Side-chain swaps in a minibinder against a rubrerythrin domain protein

The target is a rubrerythrin diiron-binding domain-containing protein from Thermotogales.

Target sequence: MTGRELFNIAIKVESAGYAYYSKLSEKSTGQLKEFFKELAEQEREHAKRFEELMKKYQEDQSLATWQNEEVSGYAETYAKAFIFPEIENETVPETIFGALKKAIEVEKDSIIYYNEIKQIVPDPKPIEEIINEEKEHLRKLSEKLQSEDLSTYSEGSMI

Starting binder sequence: SMTISEELKEMYDETLRNRAKLRRLGREGADPELVKAAVRALRKSAGEYLDLIVYMEAVERRQQ

Computed backbone of the complex, before any changes:
């Protein structure tokens, strides 16, 4: 797996997150709708930041070499085991509890994956900034999961 | 008996050890099944570390 392929996967992760949170926002009203809308916009911004990093590496000849070289093999194994199945699963859970649990797992897997990218890129700081923002998403999702104010999600006939 | 701070450090250290093991297996060209098992171990320890971080943040916010 090349450095370019690592960034392409990260862009796909962020784009899938944008789509997922947008769907959750559409199923929600009030404060819950705005909560998911904010997360969706932050995921879109992260996708743009990864795209900008990839372009920067293509334009800088010293960094372009890294982009085309084979990098750590376990990042590919992680992506195949956990990232790709999550991206390819476009279902939106029927319950808000299930929707938040899926979001939490995806955020955790993205943080773990981006920490691998951080260890092997020429400049880890932009990646670290995104990781810290994804950690804040994880905190917000976990807090929301324990909140009693979830009635504004369009659930099936479940309690 | 282990404190939450000690538990957090142990989970972080385990995550670092799991990552180091994966880097060694990658350099040695290890059996794909050994690599897969080590990737699952990394995910488990890192996921538990993140869960504990979020728990501690929630506790601190309620105390403020």
């Amino acid at each position: 797996m090349t450095g370019r392929e690592l960034f392409n996967i990260a862009i796909k992760v962020e784009s899938a997150g944008y789509a997922y949170y947008s769907k959750l926002s559409e199923k929600s009203t009030g404060q819950l709708k705005e909560f998911f809308k904010e997360l969706a916009e932050q995921e879109r911004e992260h996708a743009k930041r990864f795209e900008e990093l990839m372009k920067k590496y293509q334009e800088d000849q010293s960094l372009a070499t890294w982009q085309n070289e084979e990098v750590s093999g376990y990042a590919e194994t992680y992506a195949k085991a956990f990232i790709f199945p999550e991206i390819e699963n476009e279902t939106v859970p029927e319950t808000i509890f299930g929707a938040l649990k899926k979001a939490i797992e995806v955020e955790k897997d993205s943080i773990i994956y981006y920490n691998e990218i951080k260890q092997i890129v020429p400049d880890p700081k932009p990646i670290e900034e995104i990781i810290n923002e994804e950690k804040e998403h994880l905190r917000k999702l976990s807090e929301k999961l324990q909140s009693e104010d979830l009635s504004t999600y369009s659930e099936g006939s479940m309690i | 008996s282990m404190t939450i701070s000690e538990e957090l450090k142990e989970m972080y250290d385990e995550t670092l050890r799991n990552r180091a093991k994966l880097r060694r297996l990658g350099r040695e060209g290890a059996d794909p099944e050994l690599v897969k098992a080590a990737v699952r171990a990394l995910r488990k320890s890192a996921g538990e570390y993140l869960d504990l971080i979020v728990y501690m943040e929630a506790v601190e916010r309620r105390q403020q």

All structures here are computer models, and all effects on binding are predicted from them rather than measured.

Keep, cut, or indifferent: what is your call on V to A at binder position 39?

Prediction: Keep; binding improves. On the binder's second helix, valine rests against target T77, Y78 and F82, whereas alanine only grazes the two rings. Binder L42 gains contact with target Y74, and binder R43 loses its salt bridge to target E105. The smaller side chain may let the helix settle differently. This variant becomes the parent sequence.

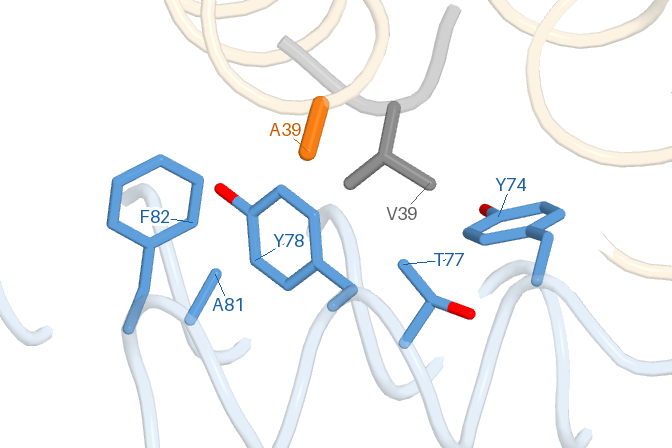
V to A at position 39 near target Y78 and F82, with the old side chain gray, the new one orange and target residues blue. Dashes in these pictures mark polar contacts in a single prediction; the description keeps to bonds found in a majority of the models.

Does the binder hold on more tightly with L to M at position 22, A to R at 39 and L to Y at 42?

Prediction: Seemingly not; its grip stays similar. Binder R39 reaches target T77 and F82, and Y42 hydrogen-bonds to target E116, but positions 22 and 42 both let go of target Y74. Gains and losses may cancel, and the parent sequence stays.

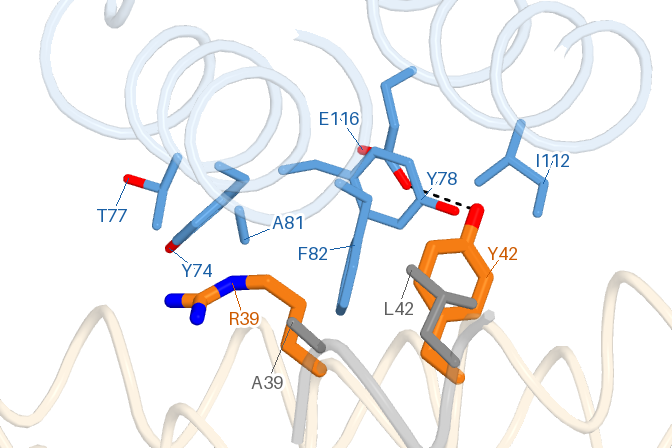
L to Y at position 42 and A to R at 39, with target Y74, T77, F82 and E116.

Do G to H at position 26, K to L at 36 and I to E at 53 improve complementarity with the target?

Prediction: Yes, binding improves. None of the old residues has a lasting target contact. Now H26, on the first helix, lies against target G73 and Y74, while on the second helix L36 brushes target A81 and E53 pairs with the positive target K135. Binder R23 and R27 also gain salt bridges to target E70. The credit cannot be divided, and all three swaps enter the parent sequence.

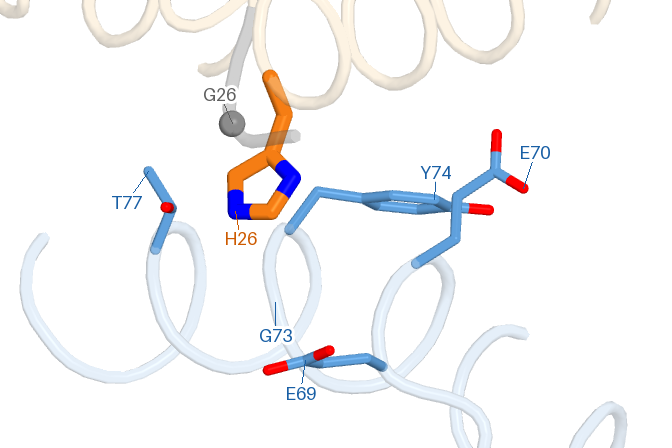
G to H at position 26, with target E70, G73 and Y74.

Are R to Y at position 23 and R to W at 40 expected to enhance or reduce affinity?

Prediction: Expected to do neither. Binder Y23 trades the salt bridge to target E70 for added packing on target V71, and W40 meets target F82 just as arginine does. The rings appear to offer no net advantage, so neither is kept.

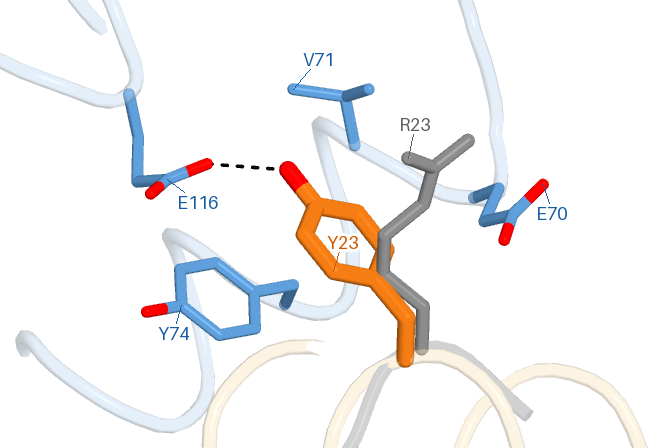
R to Y at position 23, with target E70, V71 and Y74.

Any binding benefit from L to A at position 50 and R to E at 61?

Prediction: None; the pair is a liability. Alanine is too short to keep leucine's contacts with target K108 and I111. Farther along the second helix, reversing the charge at 61 removes a salt bridge to target E136. Both bridges to target E70 also disappear. Any of these losses could matter, and the swaps are dropped.

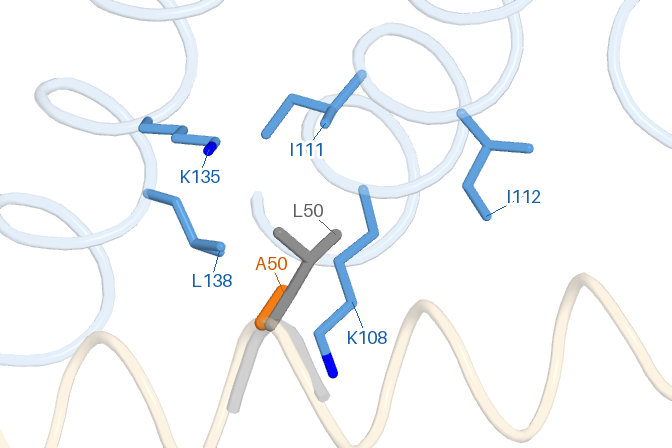
L to A at position 50, with target K108, I111 and L138.

Up, down, or flat: binding after H to G at position 26, R to Q at 43 and D to E at 51?

Prediction: Down. Glycine gives up target G73 and Y74. Binder Q43 stays against target Y78 and F82, but replaces salt bridges to target E86 and D109 with a hydrogen bond to D109. Binder E51 still pairs with target K108, though it approaches the similarly charged target E105. Each swap has a plausible cost, and none is kept.

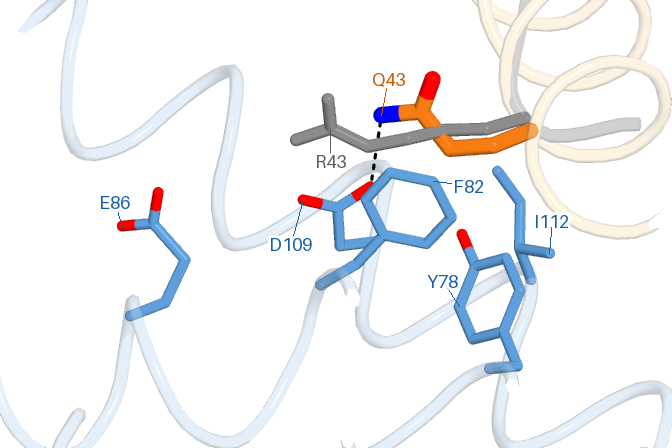
R to Q at position 43, with target Y78, F82, E86 and D109.

Keep, cut, or indifferent: what is your call on Y to E at position 55?

Prediction: Indifferent; binding is flat. Neither side chain makes a consistent target contact from this spot on the second helix, which probably explains why such different chemistry is tolerated. The parent sequence retains tyrosine.

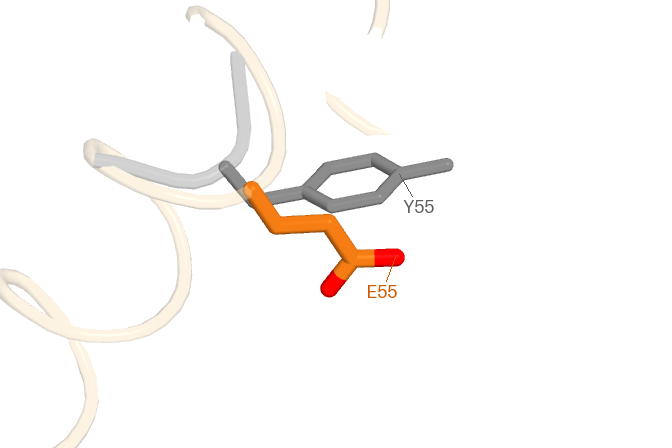
Y to E at position 55, with no target residue near enough to draw.

Does the binder hold on more tightly with L to I at position 36, R to N at 40 and R to N at 43?

Prediction: Seemingly not; its grip loosens greatly. Binder I36 loses a faint contact with target A81, and N40 scarcely reaches target F82. Binder N43 hydrogen-bonds to target Y78 and D109 but cannot form arginine's salt bridges. Short, neutral side chains seem ill suited to this aromatic and acidic patch. The parent sequence stands.

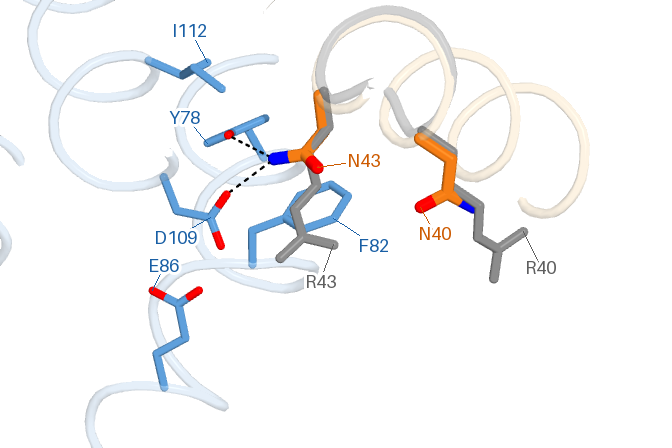
R to N at positions 43 and 40, with target Y78, F82 and D109.

Do G to R at position 47 and D to L at 51 improve complementarity with the target?

Prediction: No, binding worsens. Where glycine makes little contact, binder R47 bridges to target E105 and D109, but also puts positive charge beside target K108. Leucine at 51 touches that lysine without aspartate's balancing charge. Poorer electrostatics around the lysine may outweigh the new bridges, and both swaps are discarded.

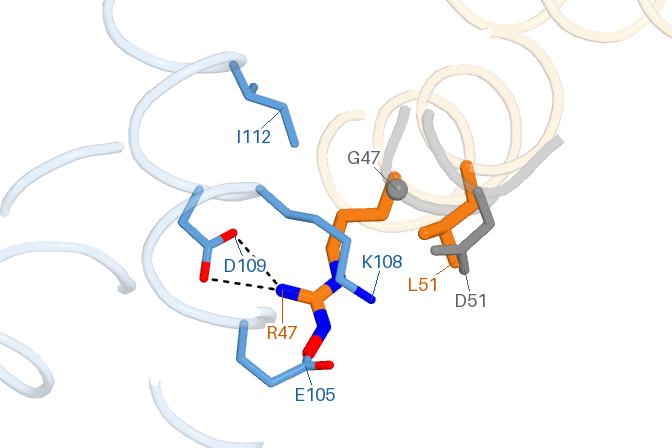
G to R at position 47 and D to L at 51, with target E105, K108 and D109.

Are R to P at position 43, A to G at 46 and E to N at 53 expected to enhance or reduce affinity?

Prediction: Expected to reduce it sharply. The old residues engage target Y78, F82, E86, D109, I112 and K135. The variant cannot be placed reliably on the target, so its contacts are unknown. Proline and glycine both tend to destabilize helices and may undermine the second helix here. Nothing carries forward from this step.

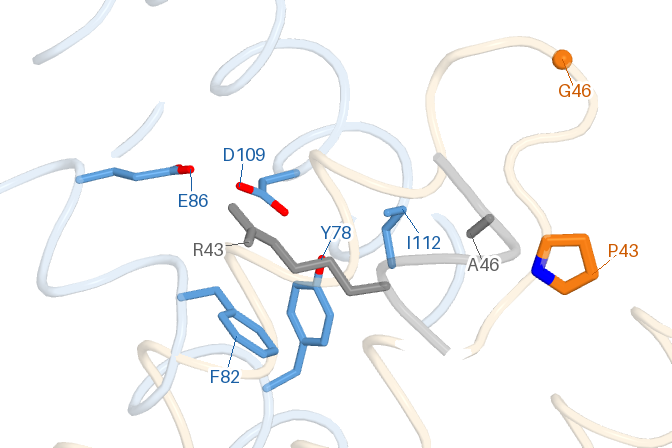
R to P at position 43 and A to G at 46, with the variant overlaid on the parent's pose near target Y78, F82, D109 and I112.

Any binding benefit from L to N at position 22 and R to K at 23?

Prediction: None; together they are a liability. Binder N22 still meets target Y74, but offers the ring a more polar surface. Binder K23 leaves target E70 and Y74 for a hydrogen bond to target Q119. Poorer coverage of the tyrosine by the first helix may be the cost. The parent sequence is unchanged.

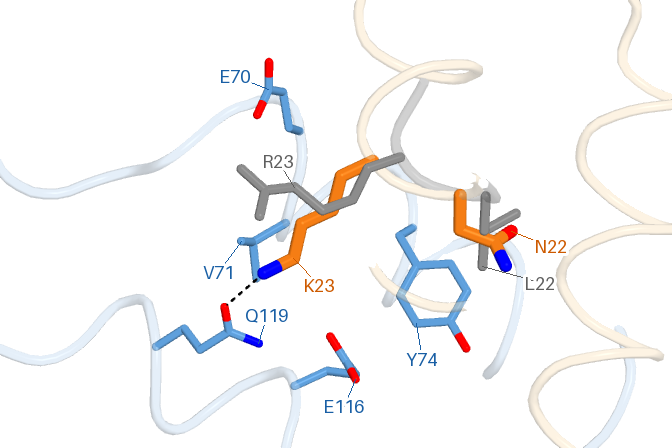
R to K at position 23 and L to N at 22, with target E70, Y74 and Q119.

Up, down, or flat: binding after H to F at position 26 and L to F at 50?

Prediction: Flat. Binder F26 covers target G73 and Y74 as histidine does. Binder F50 keeps target K108 and I111 and extends to I112, K135 and L138. The wider contact brings no evident gain, perhaps because leucine already fills the site adequately. Neither swap is adopted.

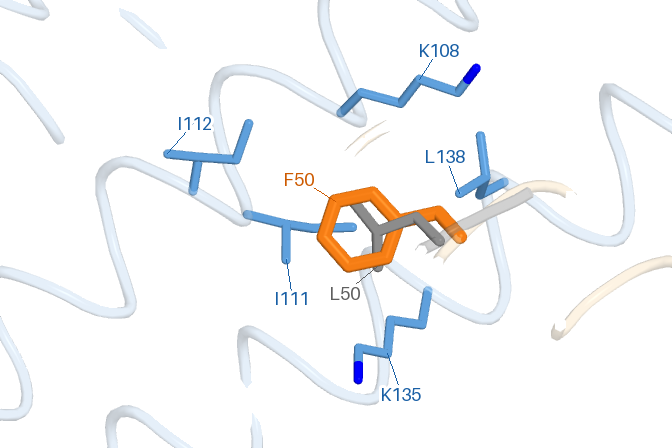
L to F at position 50, with target K108, I111, I112, K135 and L138.

Keep, cut, or indifferent: what is your call on R to M at position 23 and R to F at 43?

Prediction: Cut; binding worsens greatly. Packing survives, with binder M23 on target Y74 and F43 among target Y78, F82, D109 and I112. However, the arginines' salt bridges to target E70, E86 and D109 are gone. This suggests that hydrophobic contact alone cannot replace charge pairing here.

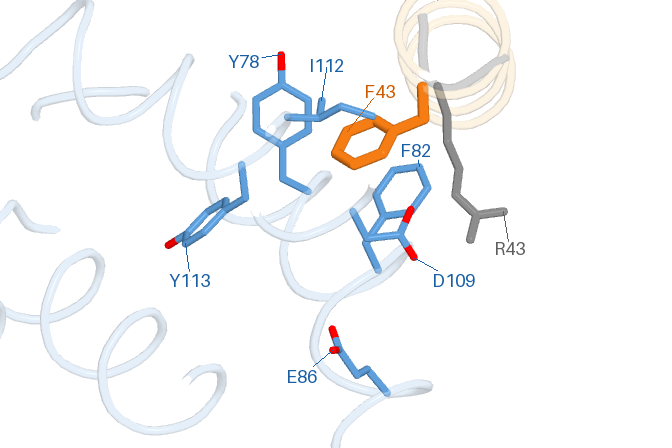
R to F at position 43, with target Y78, F82, E86 and D109.

Does the binder hold on more tightly with A to Y at position 39, E to P at 53 and R to M at 61?

Prediction: Seemingly not; its grip becomes much looser. Binder Y39 reaches well beyond alanine, contacting target Y74, T77, Y78 and F82 and hydrogen-bonding to the Y74 backbone. But P53 and M61 forfeit the bridges to target K135 and E136, and proline may distort the helix. The tyrosine's own effect is unresolved, and all three are dropped.

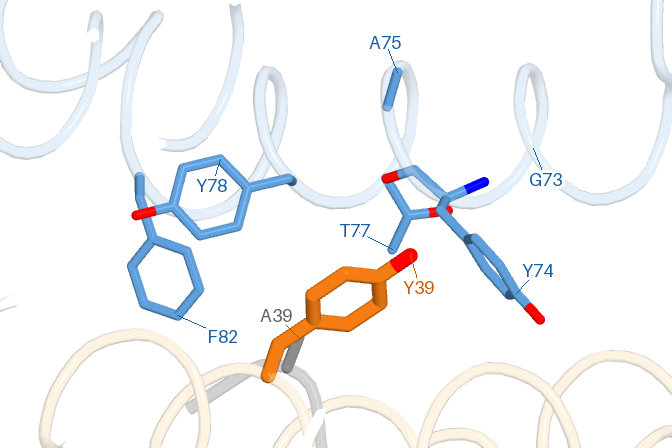
A to Y at position 39, with target Y74, T77, Y78 and F82.

Do L to E at position 22, R to P at 23 and E to D at 53 improve complementarity with the target?

Prediction: No, binding worsens severely. Binder positions 22 and 23 both lose target Y74, and the bridges to target E70 vanish, while D53 still pairs with target K135. A new charge and a proline probably disturb how the first helix sits. The parent sequence stays.

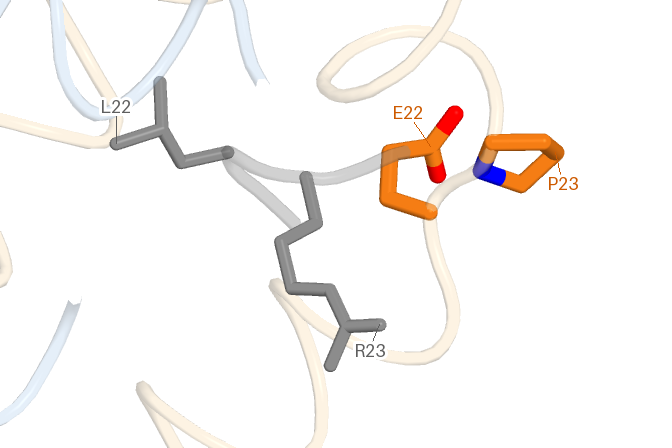
R to P at position 23 and L to E at 22, with the old binder overlaid on the new pose and no target residue near enough to draw.

Are L to E at position 22 and H to N at 26 expected to enhance or reduce affinity?

Prediction: Expected to reduce it substantially. Binder E22 touches target Y74, placing a charge where leucine offers a nonpolar surface. Binder N26 hydrogen-bonds to the backbone of target G73 but loses histidine's packing. This patch seems to prefer nonpolar or ring-shaped partners, and neither swap is kept.

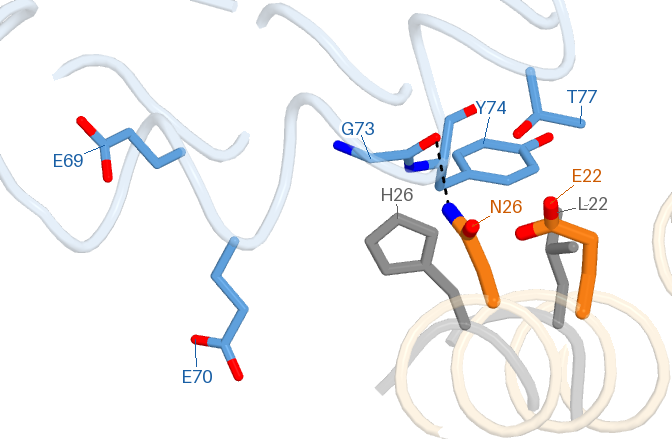
H to N at position 26 and L to E at 22, with target G73 and Y74.

Any binding benefit from E to D at position 53 alone?

Prediction: No benefit, no harm. The shorter acid gives up packing against target K135 but preserves the salt bridge. This points to the swaps at 22 and 23 as the likely trouble in the earlier step that included D53. The parent sequence keeps glutamate.

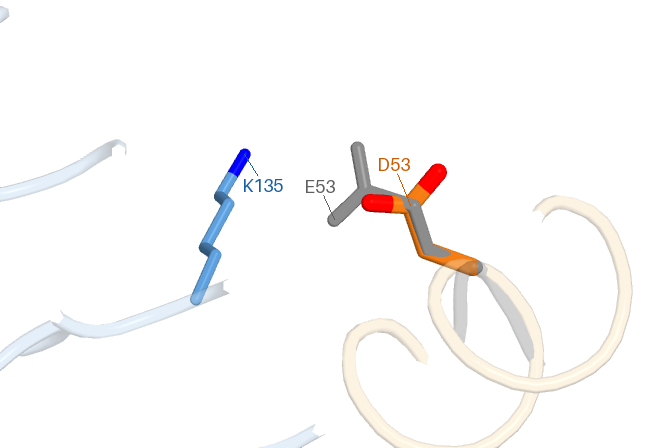
E to D at position 53, with target K135.

Up, down, or flat: binding after R to S at position 19 and A to I at 58?

Prediction: Up. On the first helix, serine replaces arginine's salt bridge to target E116 with a hydrogen bond and leaves target Y74. Near the end of the second helix, isoleucine reaches target S142 and E143, where alanine has no stable contact. The extended packing may help, but neither swap is tested alone. Both enter the parent sequence.

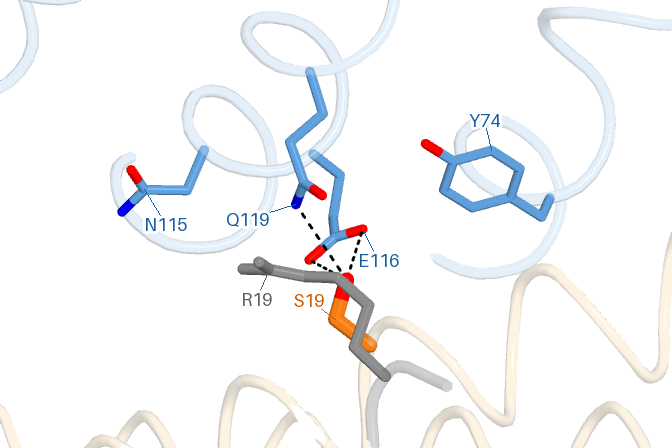
R to S at position 19, with target Y74, E116 and Q119.

The best design overall carries S19, H26, L36, A39, E53 and I58. It is predicted to bind far better than the start, and its interface is modelled with confidence.

Final binder sequence: SMTISEELKEMYDETLRNSAKLRRLHREGADPELVLAAARALRKSAGEYLDLEVYMEIVERRQQ

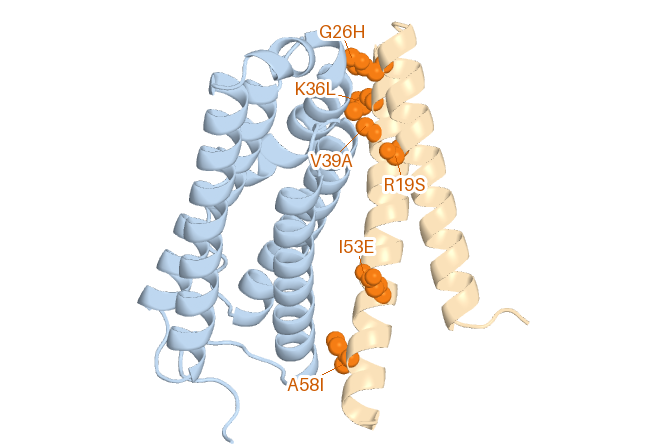
The whole final complex, with the target pale blue, the binder pale orange and side chains that differ from the start as orange spheres.

On the binder's first helix, the predictions favor covering target Y74 with leucine at 22, arginine or a comparably large ring at 23, and a ring such as histidine or phenylalanine at 26. On the second helix, they favor alanine over valine at 39, and arginine at 43, whose long chain lies against target Y78 and F82 while its charge meets target D109. Every variant replacing that arginine fares worse, although each also carries other swaps.

Farther along, the predictions favor nonpolar side chains at 50, against target K108 and I111, and possibly at 58, against target S142 and E143. They also favor matched charges: acids at 51 and 53 for target K108 and K135, and arginine at 61 for target E136. Mostly on the evidence of combined swaps, they disfavor proline within the helices, polar or acidic residues at 22, and trading these charge pairs for hydrophobic bulk.